The target is a primosomal protein from Gammaproteobacteria.

Target sequence: MPHSHDDEHAQPASPLDNAPEDVKLAVDLIYLLESNEIDPRTALSALAMVKADLERKIAQPTTQEQG

Starting nanobody, numbered sequentially along the chain: QVQLVESGGGLVQAGDSLRLSCAASGRTGRILYDGWFRQALGKEREFVAVIIWSSGVPYYTDSVKGRFTISRDNAKNTVYLQMNSLKPEDTAVYYCARLSITRDPDSGEPTRYSYWGQGTQVTVSS

Predicted starting complex, target first:
Amino acid sequence: MPHSHDDEHAQPASPLDNAPEDVKLAVDLIYLLESNEIDPRTALSALAMVKADLERKIAQPTTQEQG
Amino acid sequence: QVQLVESGGGLVQAGDSLRLSCAASGRTGRILYDGWFRQALGKEREFVAVIIWSSGVPYYTDSVKGRFTISRDNAKNTVYLQMNSLKPEDTAVYYCARLSITRDPDSGEPTRYSYWGQGTQVTVSS
């Protein structure tokens, strides 16, 4: 691993540590699903529910988030 | 245990194309992804492209979208980066990397292992 020795007290978890946040999150979700052997049809149904929840949050943010 | 060897780098002119290869050898666990990363002189290593092993779905950093294509040949255990319309700012050492998953035989817990190649230089002159 071509790694700087100035970084000996912090360890990157994967090659994608500096990738865009959506790529990192997508790969972490795929890791979770694959490492736990989740049935793809079950996973797809669950992800559809997550997508719907996020779409509602994006469309109608609440005033409580203004802190 | 797993060795990754990049090839295909060189000196080219702006607008040219190059194809990088990353050949993997040795015992590989379950592969999550293969990817390409680059490091220009004096800069941090940056993500270029990744391909998810199970689906073949690729992801790219914004600066290379539409110009670079990651692909794989499972029979040859090789990952490619086709680089078109090269620019001087693409000059860097290009590394391939693989992330694999294995299970600890004692605990059964999944563990991630990353492997890196030694890099291949790409130099794009204007």

All structures and binding effects here are computed predictions, and confirming them would take experiments.

## Mutant 1: L32N, Y33D

The CDR1 mutations L32N and Y33D are predicted to impair binding severely. In the starting design, binder Leu32 rests against target Ile30 and Tyr31, while binder Tyr33 covers target Pro15, Leu16 and Val27. The mutant cannot be placed reliably on the target, probably because an amide and a carboxylate suit these nonpolar surfaces poorly. The starting design remains the current lead.

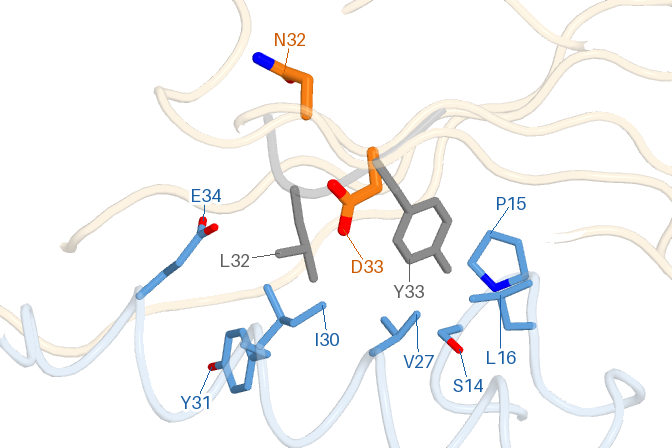
L32N and Y33D laid onto the earlier pose near target Pro15, Leu16, Val27, Ile30 and Tyr31, with old side chains gray, new ones orange and target residues blue. Throughout, dashed lines are the polar contacts of just the one model drawn; the text follows the consensus of the predictions, so the two can differ.

## Mutant 2: Y33F, R112E

With Y33F and the CDR3 mutation R112E, predicted affinity falls. Binder position 33 keeps its ring but loses its hydroxyl, and binder Arg112, which lay against target Tyr31, gives way to an opposite charge. No dependable binding mode emerges, so either change could be responsible.

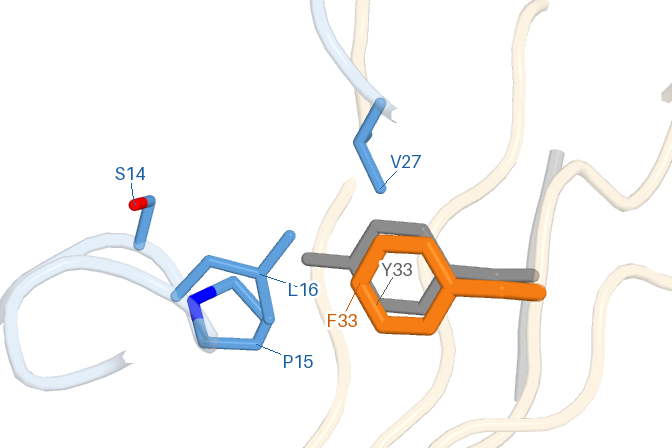
Y33F beside target Ser14, Pro15, Leu16 and Val27.

## Mutant 3: R30K, Y33F, R112Q

The mutant combining R30K, Y33F and R112Q is predicted to bind more weakly. In the current lead, CDR1 Arg30 forms a salt bridge with target Glu34. Lysine keeps that charge with less reach, while glutamine removes the charge beside target Tyr31. The modelled complex is too uncertain to show which contacts survive.

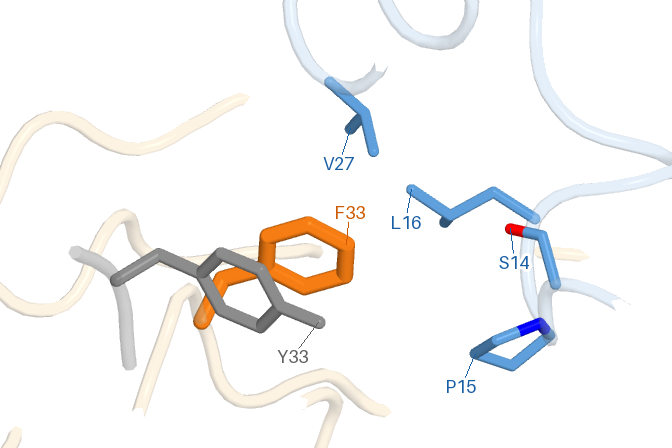
Y33F with target Pro15, Leu16 and Val27.

## Mutant 4: Y33F, P105D

Pairing Y33F with P105D is predicted to impair binding, and the mutant's placement is unclear. Binder Pro105 in CDR3 has no stable target contact, though it may stiffen the loop. Y33F is common to three setbacks, which suggests that the hydroxyl matters, but it has never been changed alone.

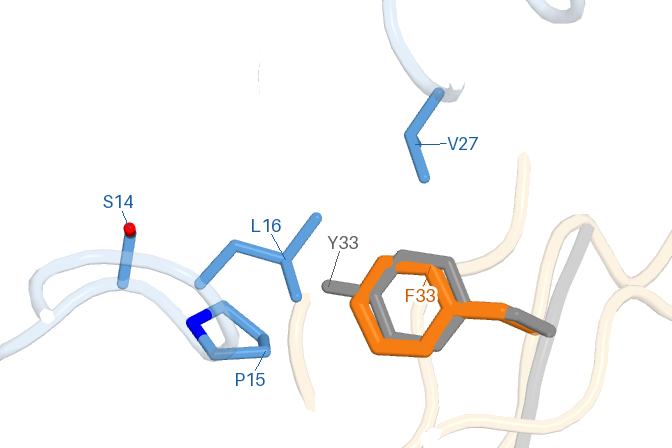
The Y33F site and target residues Ser14, Pro15, Leu16 and Val27.

## Mutant 5: R103S, P110L, S114G

Predicted affinity falls when CDR3 carries R103S, P110L and S114G. In the current lead, binder Arg103 hydrogen-bonds to the backbone of target Ser35, binder Pro110 sits against that same serine, and binder Ser114 meets target Pro15. Shorter side chains and a looser loop could weaken these contacts, but there is no trustworthy pose to check.

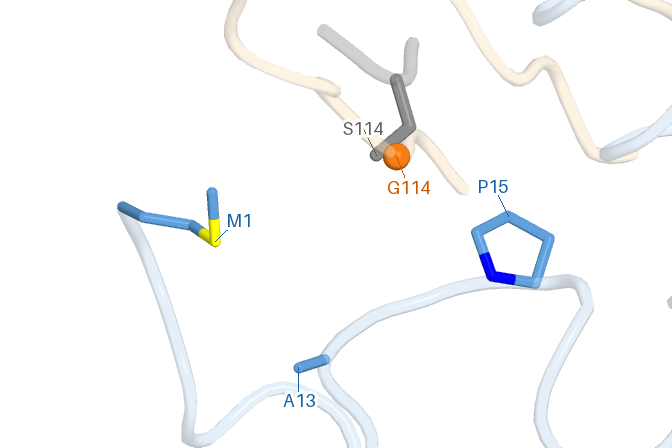
S114G near target Met1, Ala13 and Pro15.

## Mutant 6: Y33L, Y59W

With Y33L and Y59W, the nanobody is predicted to bind more weakly. Leucine removes the ring that covered target Pro15, Leu16 and Val27, while tryptophan enlarges the CDR2 residue touching target Val23. Lost packing and crowding are both plausible, since the mutant has no well-defined position on the target.

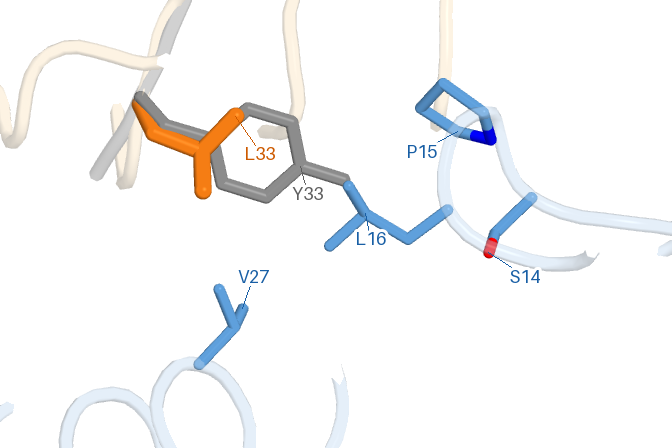
Y33L alongside target Pro15, Leu16 and Val27.

## Mutant 7: L99G, T111S, Y113E

The CDR3 mutations L99G, T111S and Y113E are predicted to improve binding. In the binder, Gly99 gives up the leucine's faint contact with target Ser14 and Pro15, Ser111 now grazes target Tyr31, and position 113 still makes no lasting contact. The pose shifts, and binder Arg103 gains a salt bridge with target Glu37. The benefit may therefore be indirect, arising from how the loop sits. All three mutations are carried forward in the current lead.

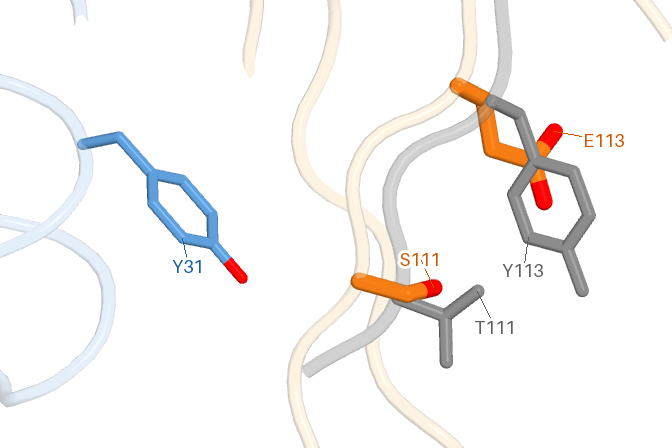
Y113E and T111S with target Tyr31.

## Mutant 8: I101S, R103K, R112K

Introducing I101S, R103K and R112K lowers predicted affinity. Binder Ser101 still touches target Tyr31, and binder Lys112 keeps both the packing on that ring and the salt bridge to target Asp28 that arginine makes in the current lead. Binder Lys103, however, loses the links to target Ser35 and Glu37. That loss is the most visible explanation, though the other mutations may contribute.

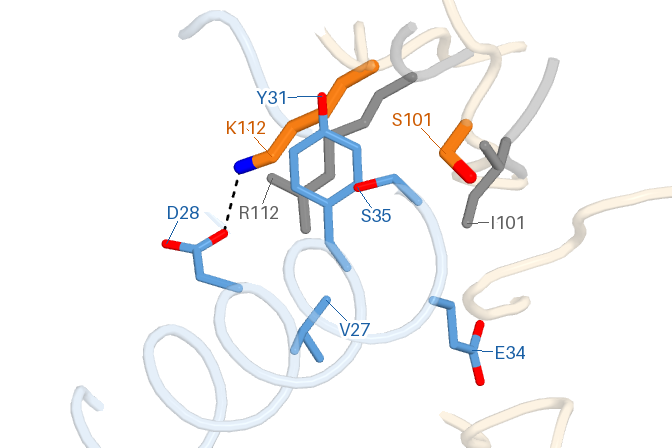
R112K and I101S among target Asp28, Tyr31, Glu34 and Ser35.

## Mutant 9: L32N, P110Y, R112K

The combination of L32N, P110Y and R112K is predicted to bind far more weakly, with no credible bound arrangement. The replaced binder residues cluster around one stretch of target helix, contacting its Asp28, Ile30, Tyr31 and Ser35. As in mutant 1, swapping the binder's hydrophobic Leu32 for a polar residue is a likely contributor.

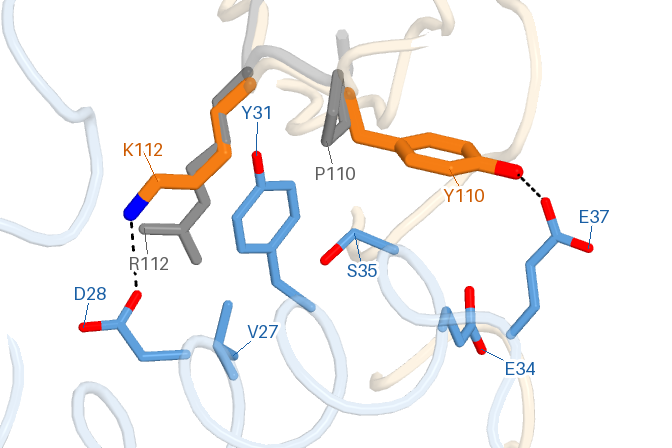
P110Y and R112K near target Asp28, Tyr31, Ser35 and Glu37.

## Mutant 10: S100D, R103Y

With S100D and R103Y in CDR3, predicted affinity rises. Binder Tyr103 gives up the salt bridge to target Glu37, but keeps the hydrogen bond to the backbone of target Ser35 and adds packing against that residue. Binder position 100 has no steady contact before or after. Elsewhere, new hydrogen bonds join binder Arg30 to the backbone of target Glu34, and the backbone of binder Ser111 to target Tyr31. A closer fit around the helix end seems to outweigh the lost charge pair, and both mutations join the current lead.

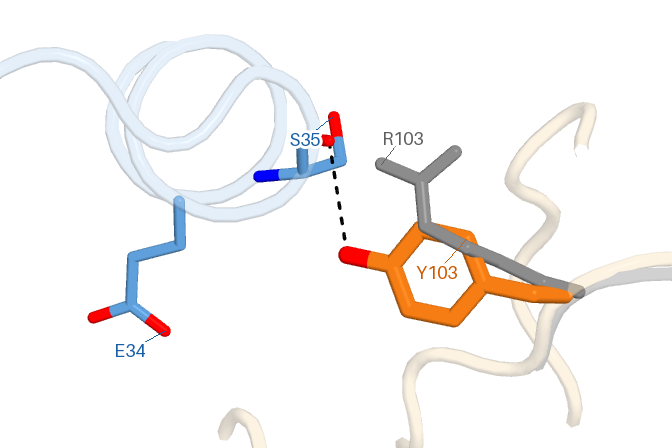
R103Y beside target Glu34 and Ser35, with the old binder laid onto the new pose.

## Mutant 11: V50F, P110Q, R112K

Together, V50F, P110Q and R112K are predicted to impair binding greatly. Binder Val50 in CDR2 only brushes target Leu16 and Val23, yet there may be no room for a phenyl ring. Binder Pro110 may also hold the backbone in shape for its hydrogen bond to target Tyr31. Both ideas are tentative because the mutant's pose is unresolved.

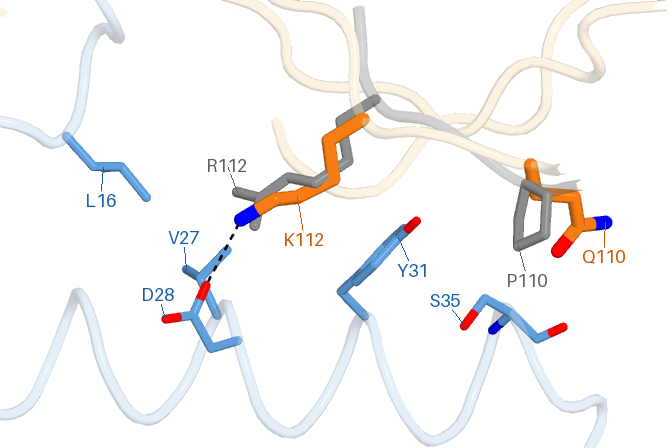
R112K and P110Q with target Asp28, Tyr31 and Ser35.

## Mutant 12: R112F, S114L

Predicted affinity falls sharply with R112F and S114L. Binder Phe112 still lies against target Tyr31 but cannot pair with target Asp28. Binder Leu114 stays on target Pro15, where its bulk may displace neighbours: binder Ala97 loses that proline, and binder Tyr33 loses target Leu16. A new contact between binder Ile101 and target Glu34 does not compensate.

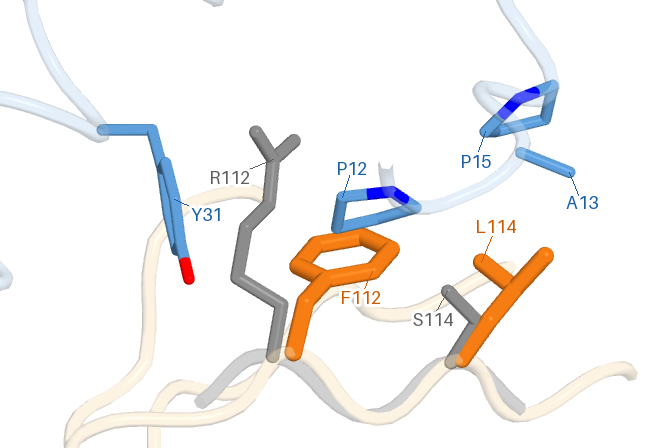
R112F and S114L near target Pro15 and Tyr31, with the old binder laid onto the new pose.

## Mutant 13: P110Y, S111K

The mutant carrying P110Y and S111K is predicted to bind more weakly. Binder Tyr110 keeps the proline's contacts and adds packing and a hydrogen bond with target Glu37. However, binder Lys111 loses the backbone hydrogen bond to target Tyr31, and binder Arg30 and Tyr103 lose their bonds to the target backbone. The local gain apparently comes at the expense of the surrounding network.

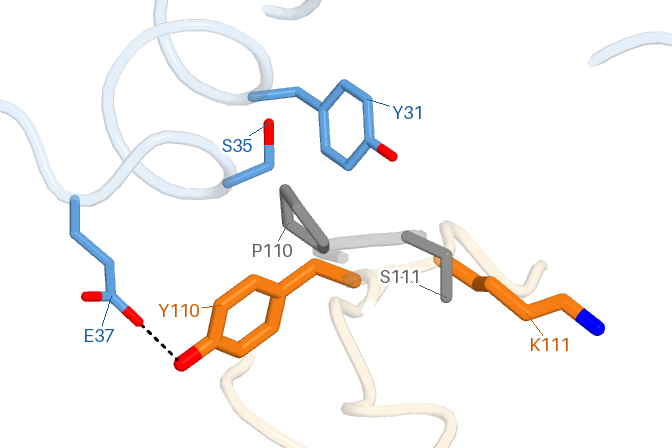
P110Y and S111K beside target Tyr31, Ser35 and Glu37.

## Mutant 14: Y103F, S111L

Y103F with S111L is predicted to impair binding. Lacking a hydroxyl, binder Phe103 makes no hydrogen bond to target Ser35 and only skims it. Binder Leu111 likewise trades a backbone hydrogen bond for a marginal contact with target Tyr31. This edge of the interface appears to depend on well-placed polar groups more than on added hydrophobicity.

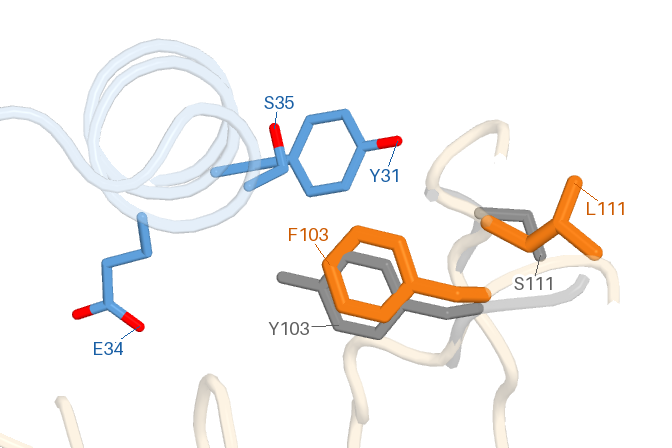
Y103F and S111L near target Tyr31, Glu34 and Ser35.

## Mutant 15: L32D, I101A

L32D and I101A bring a large fall in predicted affinity. Binder Leu32 was nestled against target Val27, Ile30 and Tyr31, whereas aspartate puts a negative charge near target Glu34 and probably repels it. Binder Ala101 reaches target Tyr31 but no longer Ser35. Hydrogen bonds from binder Arg30, Tyr103 and Ser111 also disappear.

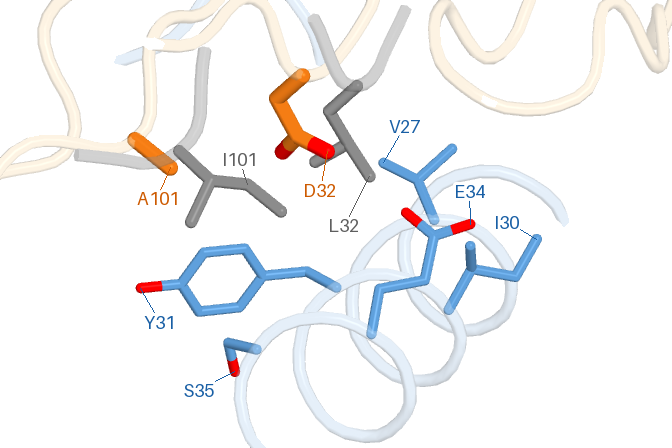
L32D and I101A among target Val27, Ile30, Tyr31, Glu34 and Ser35.

## Mutant 16: Y33T, V50L

With Y33T and V50L, the nanobody is predicted to bind much more weakly. Binder Thr33 retains contact with target Val27 but loses target Leu16. Binder Leu50 also settles against target Val27, replacing the valine's light contacts with target Leu16 and Val23. Leaving that target leucine less covered may explain the drop.

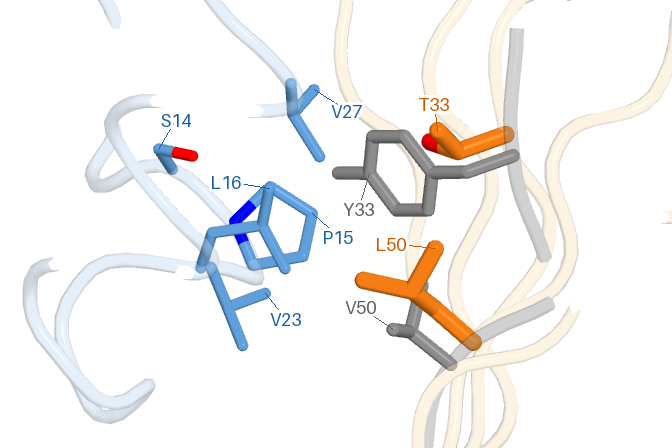
Y33T and V50L with target Leu16, Val23 and Val27.

## Mutant 17: D34A, T102V

The mutant with D34A in CDR1 and T102V in CDR3 is predicted to bind more tightly. Neither position has a persistent target contact before or after, and the only gain is binder Ile101 packing against target Glu34. The contacts explain little here, although less polar side chains might help the loops settle. Both mutations enter the current lead.

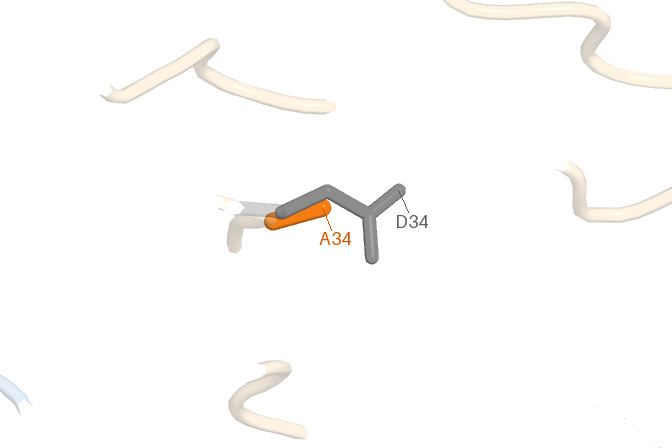
D34A on the binder, with no target residue close enough to be drawn.

## Mutant 18: Y33W, Y59D

Y33W and Y59D leave predicted affinity essentially unchanged. Binder Trp33 keeps target Leu16 and Val27 and extends to target Pro15. Meanwhile, binder Asp59 hardly reaches target Val23, and binder Ile101 loses target Glu34. Gains and losses may cancel, and neither mutation is kept.

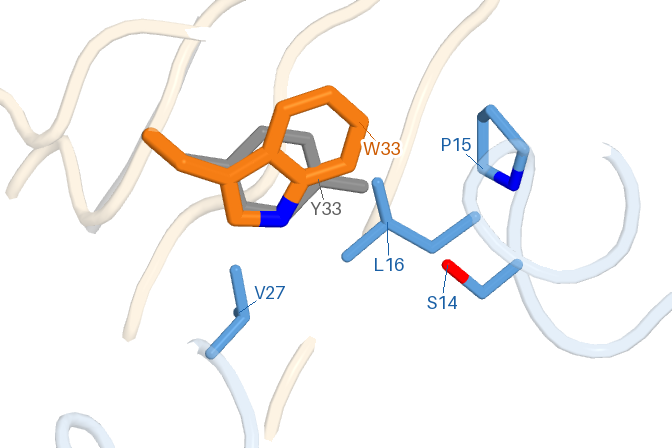
Y33W beside target Pro15, Leu16 and Val27.

## Mutant 19: Y33L, R112H

Predicted affinity falls steeply with Y33L and R112H. Binder Leu33 touches target Val27 but not Leu16, and binder His112 stays against target Tyr31 without the salt bridge to target Asp28. Binder Leu32 shifts from target Val27 to Glu34, while binder Phe37 picks up target Leu16. This repacking seems unable to replace the lost ring and charge.

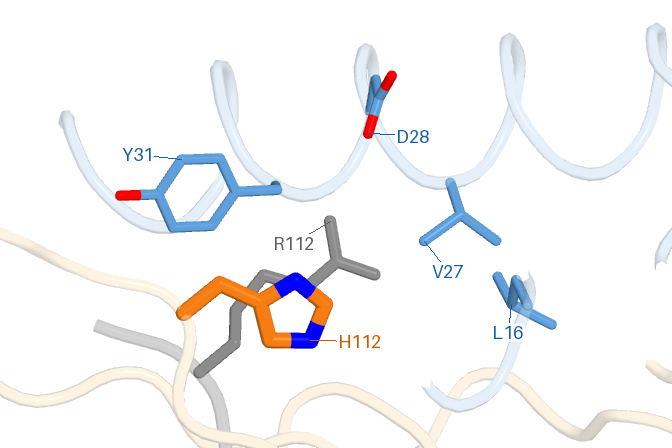
R112H near target Val27, Asp28 and Tyr31.

## What the predictions favor

The best design overall is mutant 17, which carries D34A, L99G, S100D, T102V, R103Y, T111S and Y113E. It is predicted to bind far more tightly than the starting nanobody, with a confidently modelled interface.

Final sequence: QVQLVESGGGLVQAGDSLRLSCAASGRTGRILYAGWFRQALGKEREFVAVIIWSSGVPYYTDSVKGRFTISRDNAKNTVYLQMNSLKPEDTAVYYCARGDIVYDPDSGEPSRESYWGQGTQVTVSS

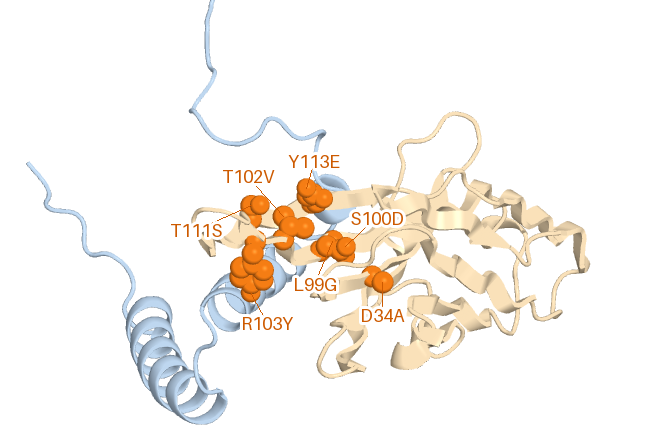
The final complex, with the target pale blue, the binder pale orange and side chains that differ from the start as orange spheres.

Every mutant combines mutations, so preferences at single positions are inferences. The predictions favor a hydrophobic centre, with binder Leu32 against target Val27, Ile30 and Tyr31, and binder Tyr33, or perhaps tryptophan, over target Leu16 and Val27. Binder Ile52, Tyr59 and Ile101 extend this packing along the helix. Binder Phe37, Ala97, Ser114 and Trp116 surround target Pro15, while framework Arg45 and Phe47 hydrogen-bond to target Asn18.

Around that centre, the models favor arginines at binder positions 30 and 112, paired with target Glu34 and Asp28, and a hydrogen bond from binder Ser54 to target Glu34. Proline at binder position 110 and a small serine at 111 suit backbone hydrogen bonding to target Tyr31. Tyrosine fares best at binder position 103, although it is not among the final model's steady contacts. Positions with little direct contact are worth exploring, since every predicted gain includes at least one.

The predictions argue against polar or acidic residues at binder position 32, anything smaller than tyrosine at 33, replacing the arginine at 112, and extra bulk at 50, 110, 111 or 114.